Editing a nanobody against an S4 domain protein

The target is an RNA-binding S4 domain-containing protein from Desulfobulbaceae, possibly one domain of it: MQQENHRLVTITTSYIELDKLLKRENMVASGGEARFLISQGTALVNGSKEIRKRRKLYPGDTVDFDGVTLHITTSSSCSAQKGLVEQED

The starting binder is a nanobody, numbered sequentially along its chain: QVQLQESGGGLVQPGGSLRLSCSASGSFRIVLIMGWYRQALGKQRELVANILLDGIKKYIDSVKGRFTISRDNAKNMVYLQMNSLKPEDTAVYFCNALVVIAGGPSSLRAYWGQGTQVTVSS

Predicted structure:
Amino acid sequence: MQQENHRLVTITTSYIELDKLLKRENMVASGGEARFLISQGTALVNGSKEIRKRRKLYPGDTVDFDGVTLHITTSSSCSAQKGLVEQED
Amino acid sequence: QVQLQESGGGLVQPGGSLRLSCSASGSFRIVLIMGWYRQALGKQRELVANILLDGIKKYIDSVKGRFTISRDNAKNMVYLQMNSLKPEDTAVYFCNALVVIAGGPSSLRAYWGQGTQVTVSS
Repeated sequence: MQQENHRLVTITTSYIELDKLLKRENMVASGGEARFLISQGTALVNGSKEIRKRRKLYPGDTVDFDGVTLHITTSSSCSAQKGLVEQED
Repeated sequence: QVQLQESGGGLVQPGGSLRLSCSASGSFRIVLIMGWYRQALGKQRELVANILLDGIKKYIDSVKGRFTISRDNAKNMVYLQMNSLKPEDTAVYFCNALVVIAGGPSSLRAYWGQGTQVTVSS
């Protein structure tokens, strides 16, 4: 059975940096861990290995990390889905 | 489930144009993100362009200014207009959709088409 784990990440700024994204999404324990794991090539941005910890990510970018695919989006493009996801008990 | 069907691939000379189309059908609540990826022989699959539900578009640098992505939300269609094609654009192009299947947090699923070959050669 293939694992499928997708998350929407809504930003209100024009971009978010890769290391801050991983911290915000609780995929690392600290900024030090984020910088280390990124430098080791563990993150893919749009299908390509990314080692720059401050890589800017814009709406429509994707990040694969630790078996999760993060989809960068805006509030307006995910309003209906946001409401559905936030209904979890 | 959800099915994605691509069309529009083919053989074209350098400088030529092609228009790819993809339809999403099946059981789903909404298609959030539609996009195109490509895979050249011996290479990893890479994003070409994504288009979000509100029309925000993202292109990789190598296609910016040459390719245009668009979508028809009512028909769940996505299109890729490919102009000024180069031999380096030769690849299998895959339609991709991030879809809400049902309510709840685990309802997000990504689906892929079977791919359509684009060959740019003289």

Every structure and binding effect described here is a computational prediction, not a measurement.

Do the binder edits L53->I, L98->Y and R109->K leave the target bound more firmly than the baseline, the best design so far, does? No, far less firmly, the prediction says. In CDR3, L98 packs against target H6 and H71, while R109 has no steady partner; L53 in CDR2 only grazes target S77. The mutant has no reliable pose, so crowding by the larger tyrosine is only a guess.

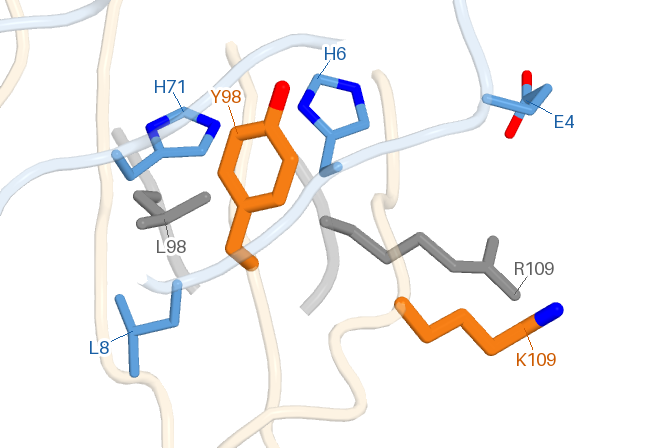
L98->Y and R109->K, with old side chains gray, new ones orange, and target E4, H6, L8 and H71 blue. Here and below, any dashes link polar atoms that lie close in one sampled model; the text counts only contacts that most of the models share.

If we make I56->T, P105->E and A110->S, do we lose affinity? No, we are predicted to gain it, and all three edits enter the baseline. T56 in CDR2 and S110 in CDR3 keep their predecessors' packing on target T74 and H6, and position 105 still has no steady contact. Binder L53 gains a backbone hydrogen bond to target S77, but the contacts single out no edit.

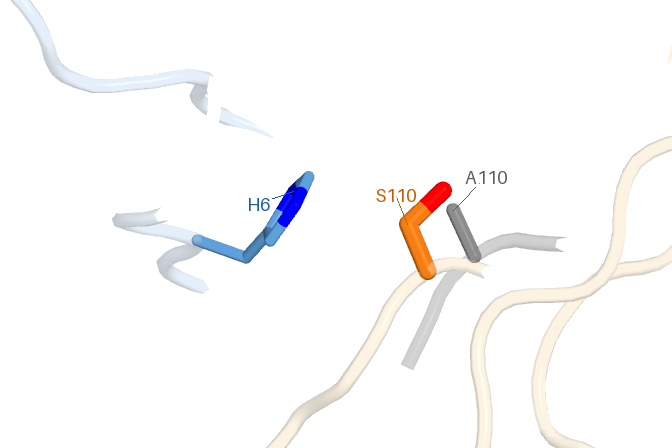
A110->S beside target H6.

Would L32->P, D54->N and T56->S disrupt binding? Yes, severely, in the prediction. In CDR1, proline gives up leucine's packing on target Q81 and scarcely reaches L8. In CDR2, N54 loses aspartate's hydrogen bonds to target T74, S76 and S77, and S56 lets go of T74. A charged carboxylate may suit this hydroxyl-rich patch better than an amide does.

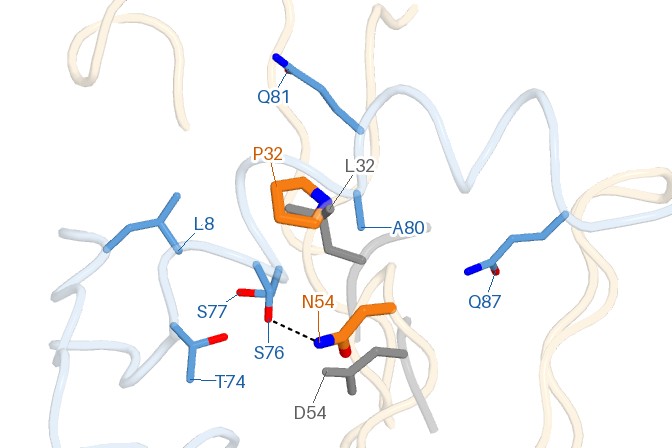
D54->N and L32->P with target L8, T74, S76, S77 and Q81.

Is the target held more firmly after R29->N, D54->S and L98->M? No, the modelled hold is much weaker, and no pose can be trusted. R29 in CDR1 only brushes target V85, so the likelier causes are shortening D54, which bonds to three target residues, or reshaping L98 against the target's histidines.

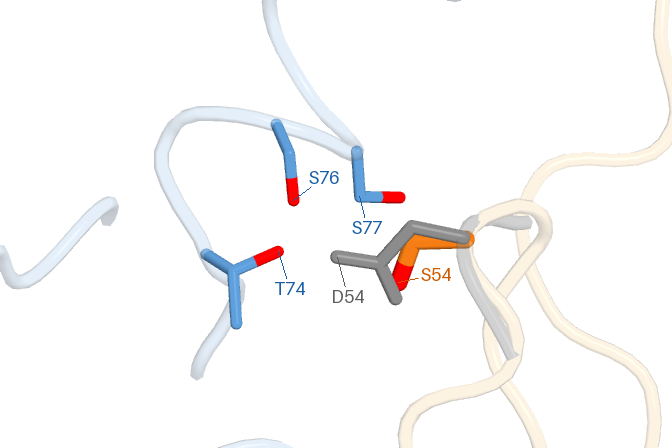
D54->S laid onto the baseline pose, with target T74, S76 and S77.

Do L53->H, T56->I and S110->E cost affinity? Yes, predicted affinity falls. I56 and E110 retain the packing on target T74 and H6. However, L53 packs on target A80 and bonds through its backbone to S77, whereas histidine hardly meets either. A polar ring may sit poorly against this helix.

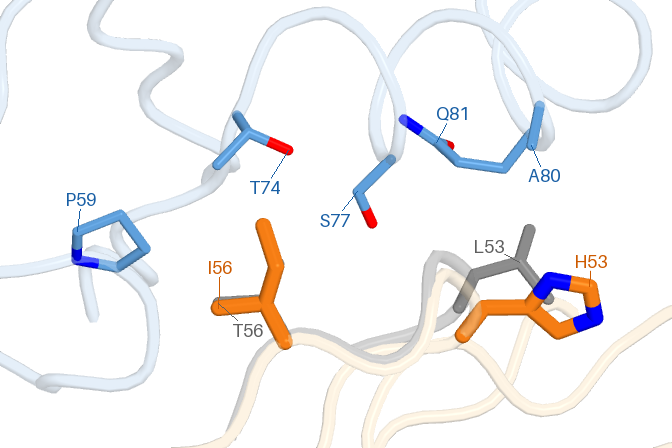
L53->H and T56->I with target T74, S77 and A80.

Would R29->A, V100->L and A102->L disrupt binding? No, they enhance predicted binding, and all three carry forward. In CDR3, V100 only skims the target helix and A102 has no steady contact. Now L100 packs on target Q81, L84 and V85, and L102 on V85 and E88. Longer hydrophobic side chains plausibly bridge the gap, although A29, which grazes target L84, arrives with them.

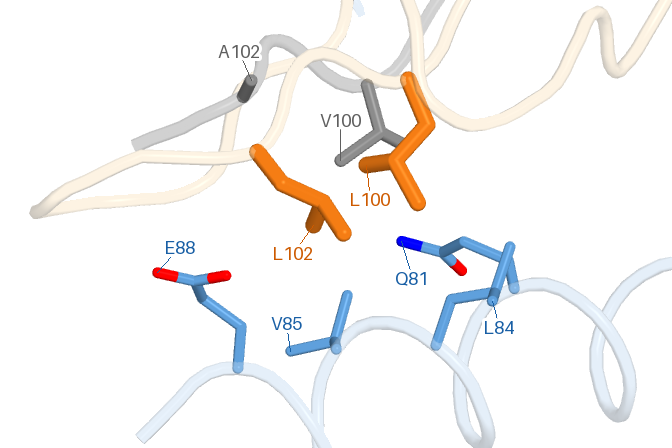
V100->L and A102->L with target Q81, L84, V85 and E88.

Do L52->V, L100->N and G103->I give a firmer grip? No, a far looser one is predicted, without a dependable pose. L52 in CDR2 packs on target P59 and T73, which valine may be too short to reach. Asparagine would also put a polar group against the helix's hydrophobic face, while G103 has only a glancing contact with target E88.

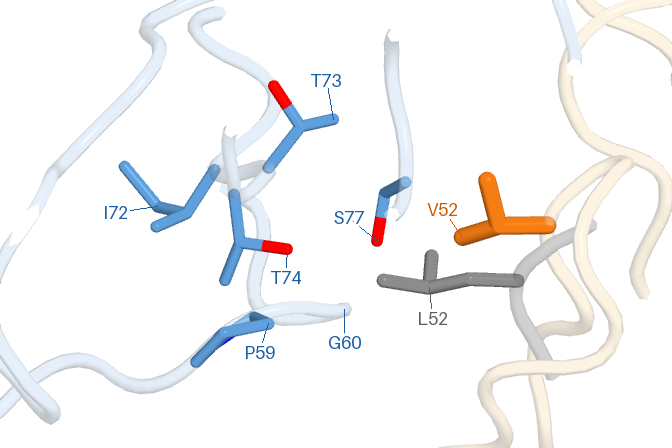
L52->V with target P59, T73 and T74.

If we make I30->H, L52->F and S110->G, do we lose affinity? Yes, the computed loss is large, and the pose is uncertain. The edits replace CDR1's I30 against target L84, enlarge position 52, and strip away the side chain lying on target H6. Since both smaller and larger residues at 52 appear in weaker mutants, leucine's shape may matter.

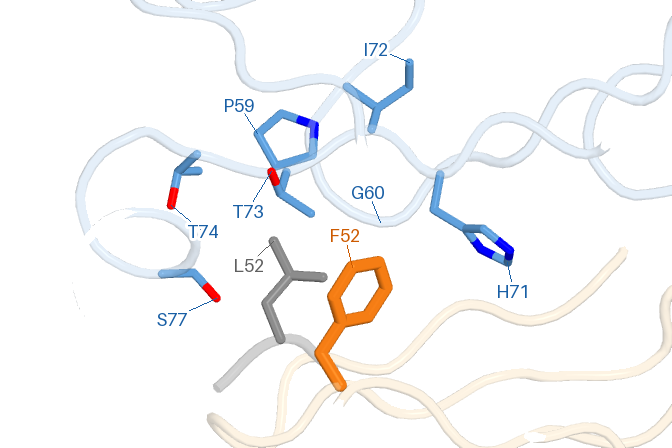
L52->F with target P59, H71 and T73.

Would K58->N, S106->R and S110->V disturb binding? No, predicted binding looks about the same, and the baseline stays. In CDR2, N58 trades lysine's salt bridge to target D61 for a hydrogen bond, while R106 in CDR3 forms a salt bridge to target D89. V110 still packs on target H6 but lacks the backbone bond to E4, and binder I33 and L98 each lose a histidine contact. Gains and losses may cancel.

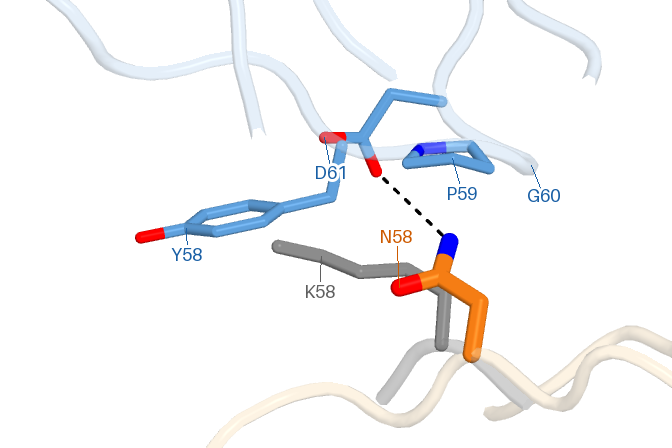
K58->N with target P59, G60 and D61.

Is the target bound more firmly with L98->D, G104->W and S110->N? No, much less firmly in the model, which finds no convincing pose. Aspartate would put a charge where leucine packs on target H6 and H71, probably at a cost in shed water. Tryptophan also adds bulk where glycine grazes target E88, and N110 alters another contact with H6.

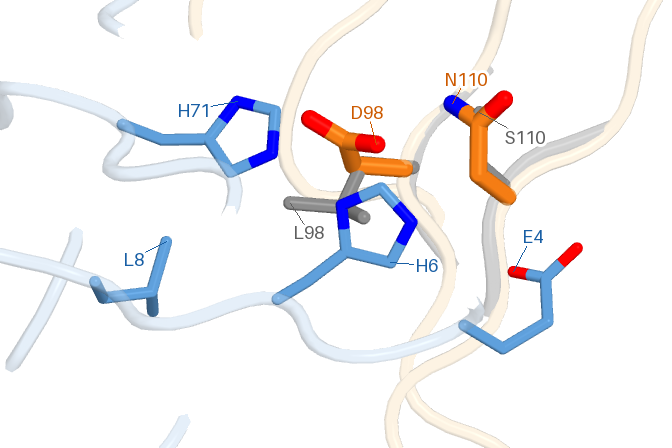
L98->D and S110->N laid onto the baseline pose, with target E4, H6 and H71.

Do we give up affinity with L32->N, S106->D and R109->N? No, predicted affinity rises, and the baseline takes all three. Where L32 simply packs on target Q81, asparagine hydrogen-bonds to it and packs on target L8, which binder L98 now also reaches. D106 and N109 have no steady contacts. Pairing two amides is an appealing explanation, but no mutant isolates it.

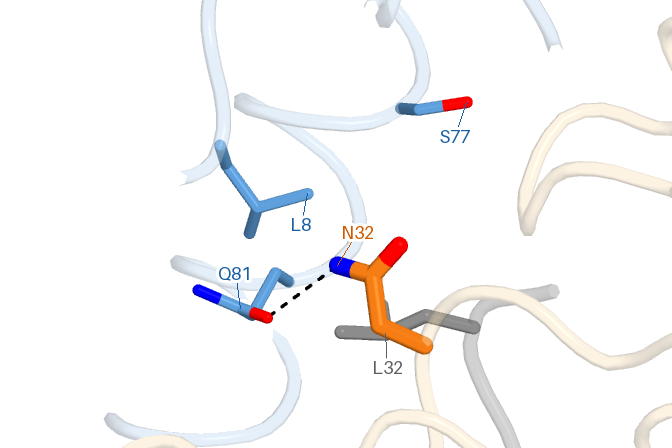
L32->N with target L8, S77 and Q81.

Would N50->G, L53->M and D54->Y disrupt binding? Yes, predicted binding suffers greatly, leaving no reliable pose. In the baseline's CDR2, N50 hydrogen-bonds to the backbone of target G60, L53 packs along S77, A80, Q81 and L84, and D54 bonds to T74, S76 and S77. Glycine has no side chain to offer, and tyrosine is probably too bulky for aspartate's place.

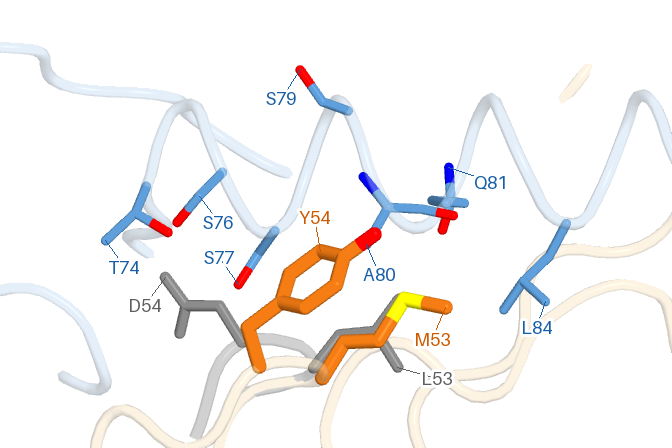
D54->Y and L53->M laid onto the baseline pose, with target T74, S76, S77 and A80.

Do L53->F, D54->S and S110->T tighten the hold? No, it is predicted to loosen sharply, with the pose in doubt. T110 is a modest change against target H6, but phenylalanine may crowd the helix, and one serine hydroxyl is unlikely to replace the carboxylate's several bonds.

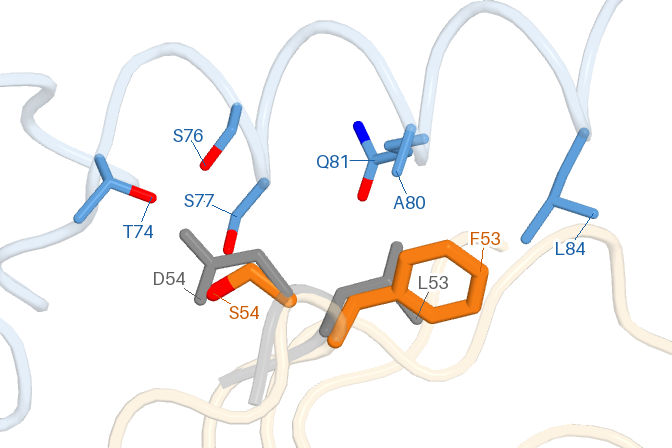
D54->S and L53->F laid onto the baseline pose, with target S76, S77, A80 and Q81.

If we make L53->A, T56->S and S110->A, does affinity fall? Yes, steeply, by prediction, and no pose is trustworthy. T56 now only skims target P59 and T74, and alanine at 110 packs on target H6 in the starting design. That casts suspicion on A53, which is probably too small to cover the helix.

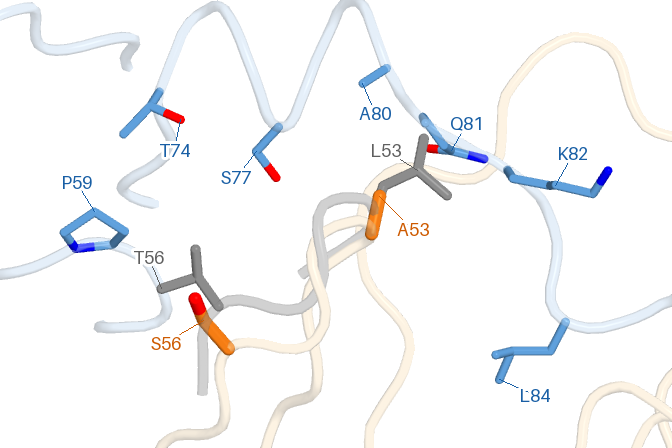
L53->A and T56->S with target T74, S77, A80 and Q81.

Would N32->S, D54->E and L108->F upset binding? Yes, the modelled damage is large, and the pose is unresolved. Serine may fall short of target Q81, and phenylalanine may not fit where CDR3's L108 lies across target H6, R7 and L8. Glutamate keeps the charge at 54 but extends it, so reach may matter too.

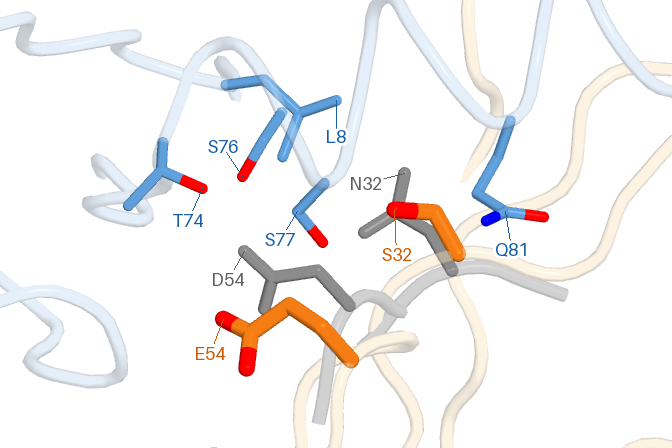
D54->E and N32->S with target L8, T74, S76, S77 and Q81.

Is the target bound more firmly after I30->V, I33->L and L98->F? No, far less firmly in the prediction, with no credible pose. I30 packs on target L84 and E88, I33 in CDR1 on H71, and L98 on H6, L8 and H71. All three replacements stay hydrophobic, which suggests that shape counts as well.

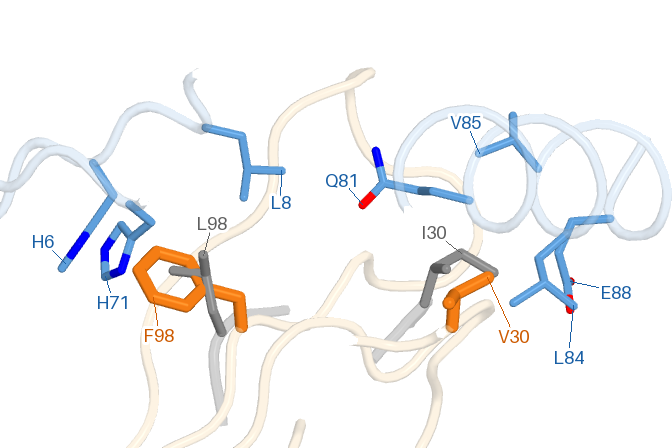
L98->F and I30->V laid onto the baseline pose, with target H6, L8, H71 and L84.

The best design carries R29->A, L32->N, I56->T, V100->L, A102->L, P105->E, S106->D, R109->N and A110->S. It has a confidently modelled interface and is predicted to bind far better than the start: QVQLQESGGGLVQPGGSLRLSCSASGSFAIVNIMGWYRQALGKQRELVANILLDGTKKYIDSVKGRFTISRDNAKNMVYLQMNSLKPEDTAVYFCNALVLILGGEDSLNSYWGQGTQVTVSS

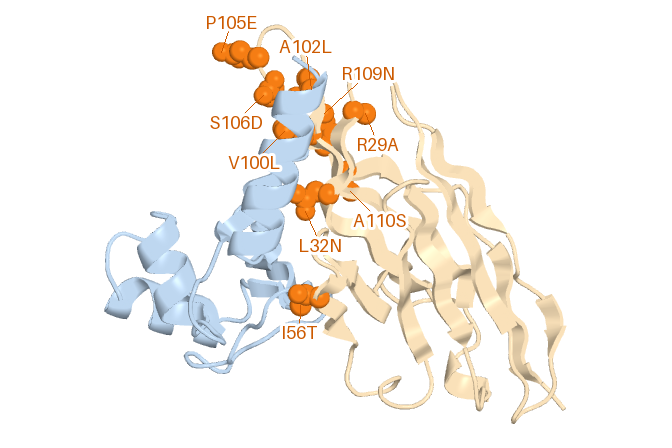
The final complex, target pale blue and binder pale orange, with side chains that differ from the start as orange spheres.

The predictions favor aliphatic side chains on two target surfaces: binder I33, L98 and L108 over the strands bearing H6, L8 and H71, and binder I30, L53, L100 and L102 along the helix from S77 to E88. Binder L52 adds packing on target P59 and T73. The favored polar partners are D54 for target T74, S76 and S77, N32 for Q81, N50 for the G60 backbone, and lysine, or perhaps asparagine, at 58 for D61. Framework L47 bonds backbone to backbone with target N46.

The predictions argue against replacing binder L52, L53, D54 or L98, whether with aromatic rings, shorter side chains or close relatives. Every mutant that does so fares worse, though always with other edits alongside, so these are patterns rather than isolated effects.